User: Here are the sequences.
Target, a bacterial hemerythrin family protein: MLNQPLIWDAKFEIGVEEIDQQHRFFLSLINRLSIELERNDNQKYLLALFSELNAYARFHFISEENIMLRAAYPNLEEHRRQHLELVEQLHAKEWKLRSRSSAEEGGHIVAFLVQWFLVHTSQEDKQFADFLLS
Starting antibody Fv: VH: QVQLQESGPGLVKPSETLSLTCTVSGYSTTIWDLLNWIRQPFGKGLEWMGYISYSGYKAFNPSLKNRVTISRDTSKNQFSLKLSSVTAADTAVYYCARTDIPEFEDYWGQGTTVTVSS VL: DIQMTQSPSSLSASVGDRVTITCRASQDFLKIVNWYQQKPGKAPKLLIYYASLLQSGVPSRFSGSGSGTDYTFTISSLQPEDIATYFCQQFDFENTTFGGGTKLEIK

Modelled complex:
């Protein structure tokens, strides 16, 4: 369709096993969404997948925040704010998916999720992993 | 509407430190903003120098990493570039740019010319 | 480090022509490839993001495609206002690499 699936790479690992496992699954959900957008033959299923991705993101954020809380991560509240902003973006993207008039709008959603995933894993969560080593 | 504006001296002597500031107006930076410095020697291509994220994460062009410092002041909606030990090869137009990942909006300053000359 | 090899370095075409510019990445890792237009004396402007998605307000005659290491940028019917230098760019969030640019002129 618009882009090939993003393959898991060691570059995405931050060194916290539970977070890395959850990131792998999150990436698999993004890839599945991309495949269904390319098929473009079942809007109801597509929205169900997006709902699953949204629910998993919320679970993943709570899990990350709990690990940060136990570690007394000084930037926990800043990280929580970042997670809340993503949840808001996911709601906006879901609305666009429900009302989309072109395949390009679906591609925009996938592109956002891929770039968010990369930034979140390689910049923000990596900073937490580095804190654990200090 | 988001606007970026570079400011700083247009002339810098060799071996000194080039220092530029970018002011972002229109709204405050968000957690997904990447605040970049890019330069372009006259008649040549674009060279990415580095960025700073909202959380303070920094990435730099490997060829420049030993000379480049990027910092930000969120209270002033500003971010800055320092490039140490400049030579004539650092003469270029310098752009600041903001990348807004959620909407893929890309905002550039108008550019400022910095000449390195004795 | 990822290198972006962009070709041709310059191109002359007539109004109405189909124009194609290519970029090759040195590594097949990230698919975030963007295309910028830079008019003389101006800052670059994003036209295409994520290889093939058109930025808001960009005319539909512009398009992008590609995957892996090979990416193309196309103007389906060249217009006089398309005189510019075009750059590809790969974003790796740890490093950002621009292609060398293609100067497009109307003959």
């Amino acid at each position: 369709m618009l882009n090939q699936p993003l393959i898991w790479d060691a570059k995405f690992e931050i060194g916290v096993e539970e977070i890395d496992q959850q990131h792998r699954f999150f990436l698999s959900l993004i890839n599945r969404l991309s495949i269904e957008l390319e098929r473009n033959d079942n809007q109801k299923y597509l929205l169900a997948l997006f709902s699953e991705l949204n629910a998993y993101a919320r679970f993943h954020f709570i899990s990350e925040e709990n690990i940060m809380l136990r570690a007394a991560y000084p930037n926990l509240e800043e990280h929580r704010r970042q997670h809340l902003e993503l949840v808001e973006q996911l709601h906006a993207k879901e609305w666009k998916l429900r009302s989309r008039s072109s395949a390009e709008e679906g591609g925009h959603i996938v592109a956002f999720l891929v770039q968010w995933f990369l930034v979140h894993t390689s910049q923000e969560d990596k900073q937490f992993a580095d804190f654990l080593l200090s | 509407q988001v606007q970026l504006q570079e400011s700083g001296p247009g002339l810098v002597k060799p071996s000194e430190t080039l220092s530029l500031t970018c002011t972002v107006s229109g709204y405050s930076t968000t957690i997904w903003d990447l605040l970049n410095w890019i330069r372009q020697p006259f008649g040549k291509g674009l060279e990415w120098m580095g960025y700073i994220s909202y959380s303070g994460y920094k990435a730099f062009n490997p060829s420049l990493k030993n000379r480049v410092t990027i910092s930000r002041d969120t209270s002033k909606n500003q971010f800055s570039l320092k490039l140490s030990s400049v030579t004539a090869a650092d003469t270029a137009v310098y752009y600041c740019a903001r990348t807004d990942i959620p909407e893929f909006e890309d905002y550039w300053g108008q550019g400022t010319t910095v000449t390195v000359s004795s | 480090d990822i290198q972006m090899t962009q070709s041709p370095s310059s191109l002359s075409a007539s109004v109405g022509d189909r124009v194609t510019i290519t970029c090759r990445a040195s590594q097949d890792f990230l698919k975030i490839v963007n295309w910028y237009q830079q008019k003389p004396g101006k800052a670059p402007k994003l036209l295409i993001y994520y290889a093939s998605l058109l930025q808001s307000g960009v005319p539909s005659r512009f398009s992008g495609s590609g995957s892996g290491t090979d990416y193309t940028f196309t103007i389906s019917s060249l217009q006089p206002e398309d005189i510019a230098t075009y750059f590809c760019q790969q974003f790796d969030f740890e490093n950002t690499t621009f292609g060398g640019g293609t100067k497009l002129e109307i003959k």
Where does the antibody sit?

Advisor: Mostly on the target's helices, from Q82 to Q127, with the light chain also reaching N-terminal residues such as K11. H: and L: mark the antibody's heavy and light chains, target residues have no prefix, and numbering is sequential along each chain. Every structure and binding effect here comes from computation, not measurement.

User: I'm curious whether H:Y54→W, H:Y57→F and L:Y49→P together hold the target more firmly than the starting design does.

Advisor: No, far less firmly, by prediction. Beforehand, H:Y54 only grazes E78, H:Y57 lies against Q123 and Q127, and framework residue L:Y49 hydrogen-bonds to H108. Proline cannot supply that side-chain bond, but the variant has no reliable pose, so the blame cannot be assigned. The start remains the running best.

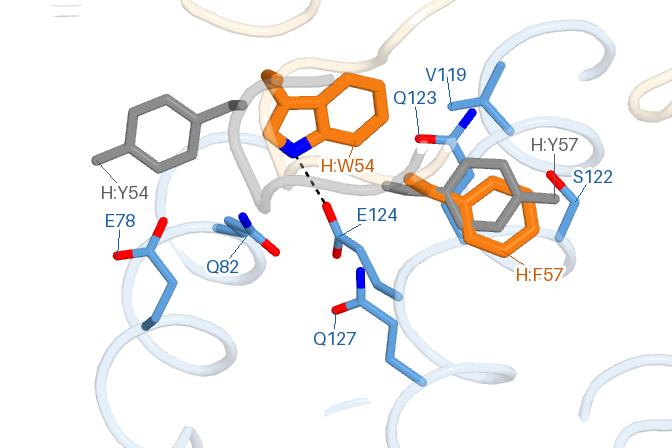
H:Y54→W and H:Y57→F near E78, Q123 and Q127, with old side chains gray, new ones orange and target residues blue. The close-ups each come from a single predicted structure, whose polar contacts are dashed; the text follows the consensus of the predictions, so the two can differ.

User: Does H:F104→S reduce binding?

Advisor: No, predicted binding holds. In CDR-H3, the phenylalanine rests on H108, A111, F112 and Q115. Serine gives up that packing but hydrogen-bonds to Q115, while H:W32 and H:Y54 pick up contacts, which may compensate. With no clear gain, phenylalanine stays.

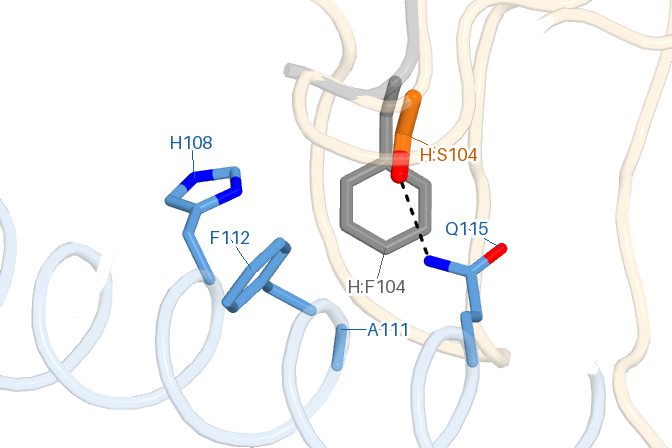
H:F104→S beside H108, A111, F112 and Q115.

User: Would you expect H:P102→A to destabilise the complex?

Advisor: No, the complex is likely stabilised. This CDR-H3 position keeps its backbone hydrogen bond to K93 and its packing on F112, and adds a backbone bond to H108. Its neighbour H:E103 also bonds to H108. Removing proline's ring plausibly frees the loop to settle against the target. This becomes the running best.

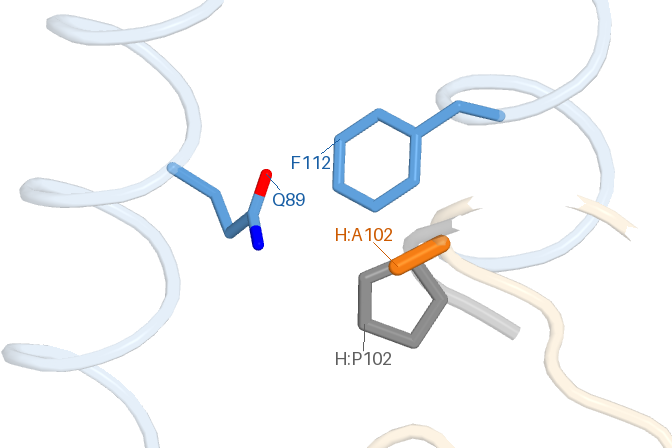
H:P102→A beside Q89 and F112.

User: Do H:Y54→M, H:I101→P, H:F104→G and L:L53→F give a firmer hold than the running best?

Advisor: No, the predicted hold is far weaker. H:Y54 is marginal, but the mutations also replace H:I101 against Q115 and V119, H:F104 against its patch around F112, and L:L53 against L2 and G107. Proline and glycine could reshape CDR-H3, though no trustworthy pose emerges to show it. None is kept.

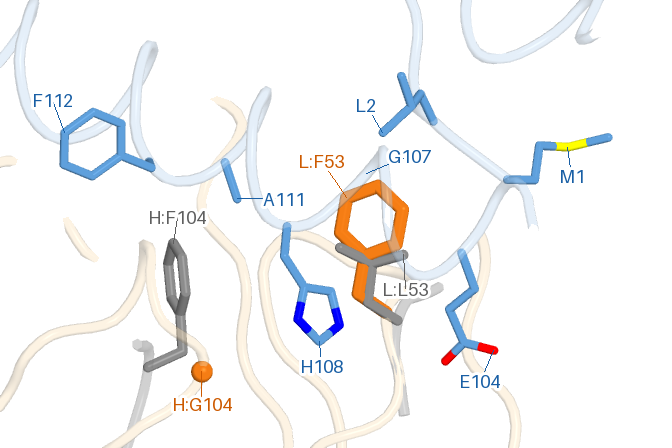
L:L53→F and H:F104→G near L2, G107, H108 and F112.

User: Does combining H:Y57→F, H:A102→P, L:Y50→I and L:L53→V reduce binding?

Advisor: Yes, predicted binding drops sharply, and the variant cannot be placed with confidence. It restores the less favoured proline and removes the L:Y50 ring from V110, A111 and V114. It also alters the residues touching Q123, L2 and G107. Several losses could add up, and the set is dropped.

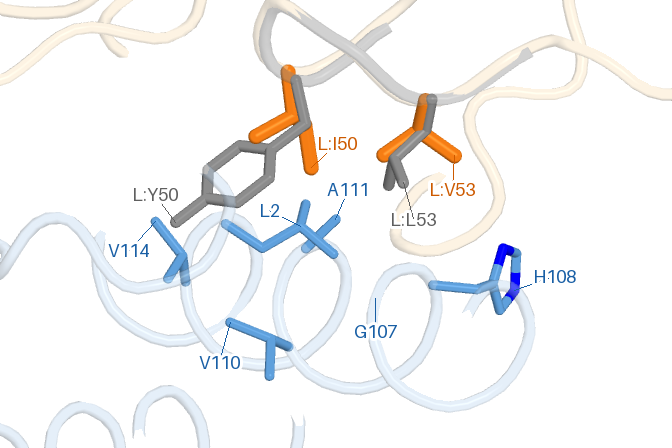
L:Y50→I and L:L53→V near L2, G107, V110 and V114, with the variant laid onto the earlier design's pose.

User: Would H:E103→Q, L:I32→L, L:Y49→T and L:F93→Y destabilise the complex?

Advisor: Yes, probably severely. In the running best, H:E103 forms salt bridges with K93 and K96, which neutral glutamine cannot do, and threonine may be too short to replace L:Y49 at H108. L:I32 touches V114 and Q115, and L:F93 touches K11 and S122. Without a dependable pose the effects cannot be separated, and all are discarded.

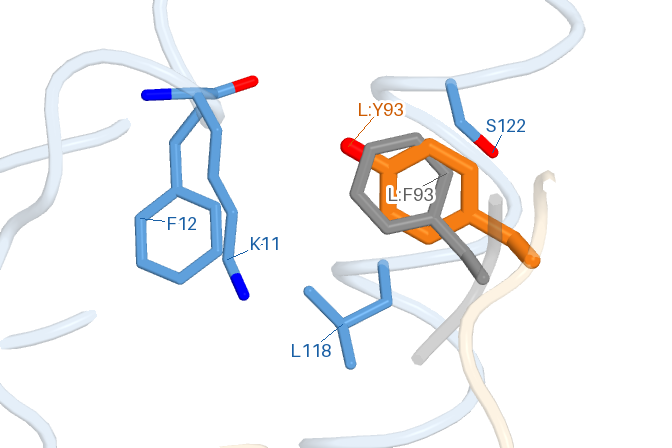
L:F93→Y beside K11, F12, L118 and S122.

User: I'd appreciate your insight on L:Y49→L alone. Is the target bound more firmly?

Advisor: No, much less firmly in the prediction. Tyrosine hydrogen-bonds to H108 and packs against A111, whereas leucine only brushes A111 and Q115. The bonds from H:A102 and H:E103 to H108 disappear too. Tyrosine's reach and hydroxyl therefore seem to organise this region, which fits the earlier proline and threonine variants. L:Y49 stays.

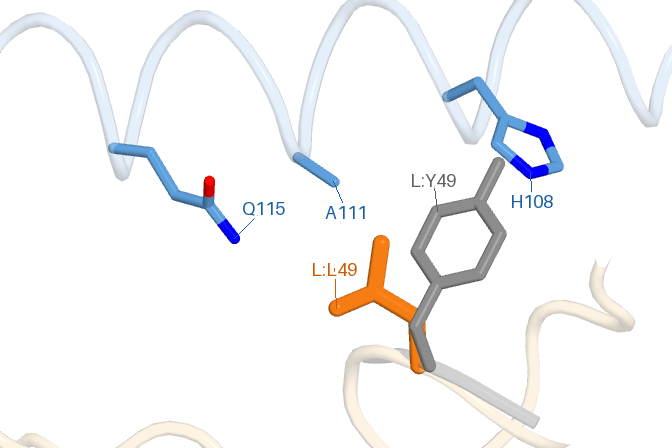
L:Y49→L beside H108, A111 and Q115.

User: Do H:W32→F, H:Y57→M, H:A102→I and L:Y50→F reduce binding?

Advisor: No, computed binding is about unchanged. H:F32 keeps E85 and L86 but loses Q89, F112 and W116, while H:M57 adds Q127. H:I102 retains the backbone bonds and reaches Q89. L:F50 still covers V110, A111 and V114, suggesting that the ring matters more there than the hydroxyl. The running best stands.

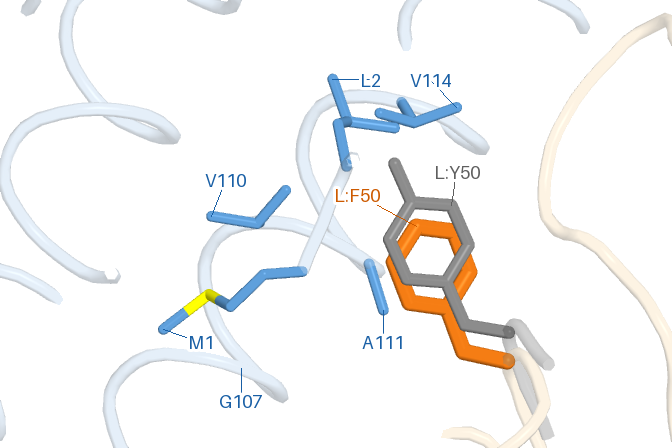
L:Y50→F beside L2, V110, A111 and V114.

User: Would you expect H:W32→F by itself to destabilise the complex?

Advisor: No, stability likely stays the same. In CDR-H1, the smaller ring keeps L86, Q89 and W116, gives up E85 and F112, and gains V119. Either aromatic appears to suit this largely hydrophobic patch, and tryptophan remains for now.

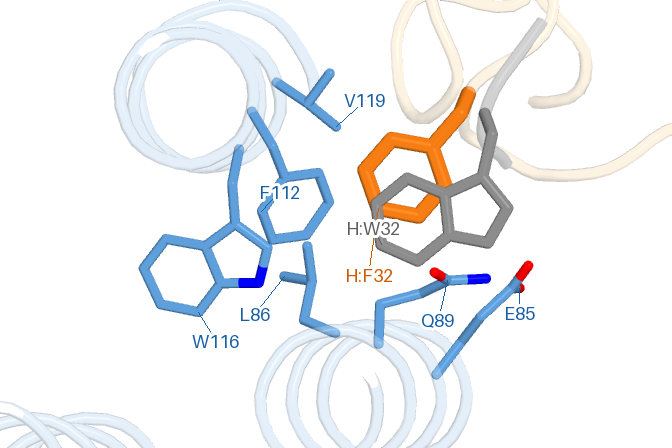
H:W32→F among E85, L86, Q89, F112, W116 and V119.

User: Does H:S55→G leave the target bound more firmly?

Advisor: No, just as firmly, as modelled. In the running best this CDR-H2 serine hardly reaches Q82 and Q127, and the same goes for glycine, so little seems to be at stake. Contacts shift elsewhere, including loss of the bond from H:A102 to H108, without a net effect. Serine stays.

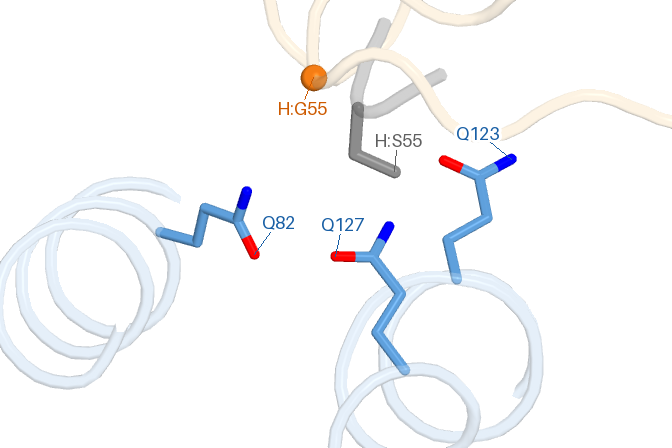
H:S55→G near Q82, Q123 and Q127.

User: Is binding reduced by H:I31→P, H:W32→F, H:Y54→G and L:F93→Y?

Advisor: No, it is predicted to hold. Proline meets Q82 and E85 as isoleucine does, H:F32 keeps most of tryptophan's contacts, and glycine removes a side chain that was scarcely engaged. L:Y93 adds packing on L118 and a hydrogen bond to K126, yet the set brings no clear gain and is not adopted.

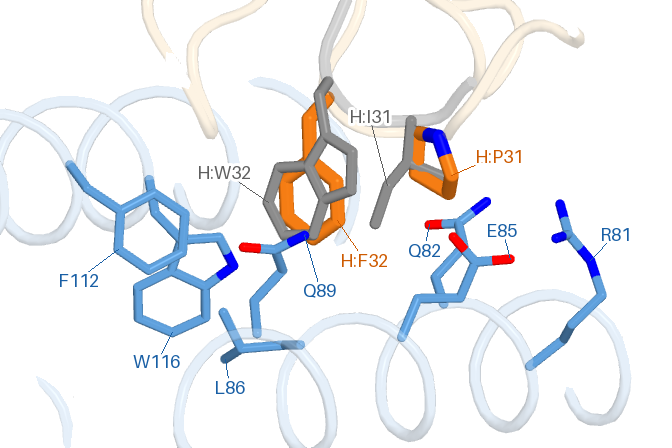
H:W32→F and H:I31→P near Q82, E85, L86 and F112.

User: Would H:S53→R, L:L30→Y and L:F93→Y destabilise the complex?

Advisor: No, they likely stabilise it. In CDR-H2, serine only skims Q123, whereas the long, positive arginine hydrogen-bonds to it and forms a salt bridge with E124. In CDR-L1, tyrosine extends leucine's contact with L118 to L6, K11 and F12. L:Y93 adds a backbone bond to Q123. Charge pairing and broader packing may both help, though no mutation is isolated. All three enter the running best.

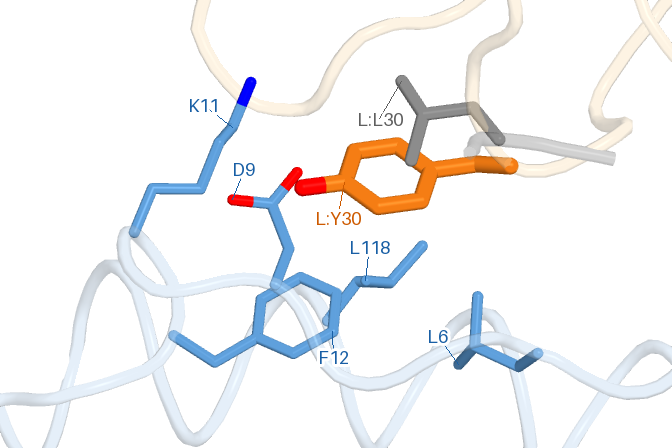
L:L30→Y among L6, D9, K11, F12 and L118.

User: I'm curious whether H:W32→F, L:F29→V, L:K31→G and L:F91→N give a firmer hold than that.

Advisor: Yes, the predicted hold is firmer. H:F32 keeps E85, L86, Q89 and F112, and H:I101 takes over the contact with W116. L:F29 loses K11, L:K31 loses its bond to the M1 backbone, and L:F91 loses a faint touch on Q115; none of their replacements steadily meets the target. Meanwhile L:Y93 gains packing and a hydrogen bond at Q115. Smaller neighbours may let it settle there, but the contacts do not fully explain the gain. All four are carried forward.

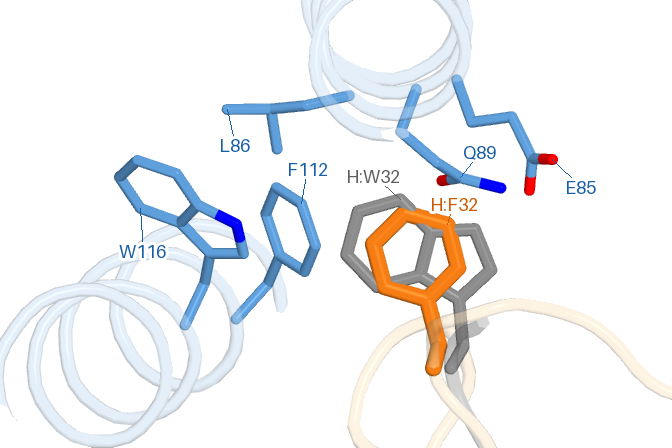
H:W32→F among E85, L86, Q89, F112 and W116.

User: Does H:A102→H reduce binding?

Advisor: Yes, greatly, according to the prediction. Histidine packs against Q89 and F112 but loses the backbone bonds to K93 and H108. Isoleucine kept those bonds in an earlier combination, so size alone is an unlikely cause; histidine's flat, polar ring may push the loop out of position. Alanine stays.

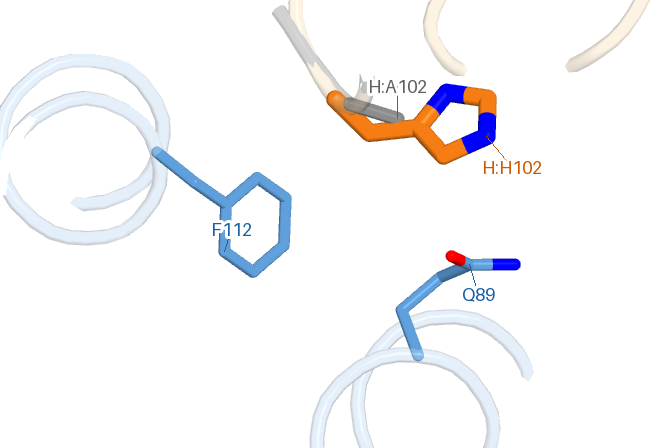
H:A102→H beside Q89 and F112.

User: Which design is best overall, and what does this target want?

Advisor: The best carries H:W32→F, H:S53→R, H:P102→A, L:F29→V, L:L30→Y, L:K31→G, L:F91→N and L:F93→Y. It is predicted to bind far better than the start, with a confidently modelled interface.
Its sequence is: VH: QVQLQESGPGLVKPSETLSLTCTVSGYSTTIFDLLNWIRQPFGKGLEWMGYIRYSGYKAFNPSLKNRVTISRDTSKNQFSLKLSSVTAADTAVYYCARTDIAEFEDYWGQGTTVTVSS VL: DIQMTQSPSSLSASVGDRVTITCRASQDVYGIVNWYQQKPGKAPKLLIYYASLLQSGVPSRFSGSGSGTDYTFTISSLQPEDIATYFCQQNDYENTTFGGGTKLEIK

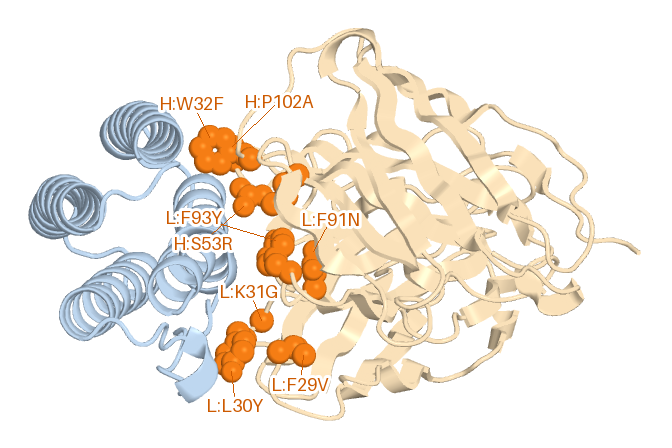
The whole final complex, with the target pale blue, the binder pale orange and side chains that differ from the start as orange spheres.

The predictions favour a polar core, with tyrosine at L:49 bonding to H108 and alanine at H:102 letting the backbone meet K93 and H108. Glutamate at H:103 pairs with K93 and K96, though it is never varied alone.

Around this core, the favoured designs place aromatic rings at H:32 against L86 and F112 and at L:50 against V110 to V114, with isoleucine at H:101 against W116 and V119. Arginine at H:53 facing E124, tyrosine at L:30 near L6 and K11, and tyrosine at L:93 near Q115 are supported as a group. H:54, H:55 and H:104 tolerate smaller residues in some settings.

The clearest things to avoid are replacing L:Y49 and putting histidine or proline at H:102.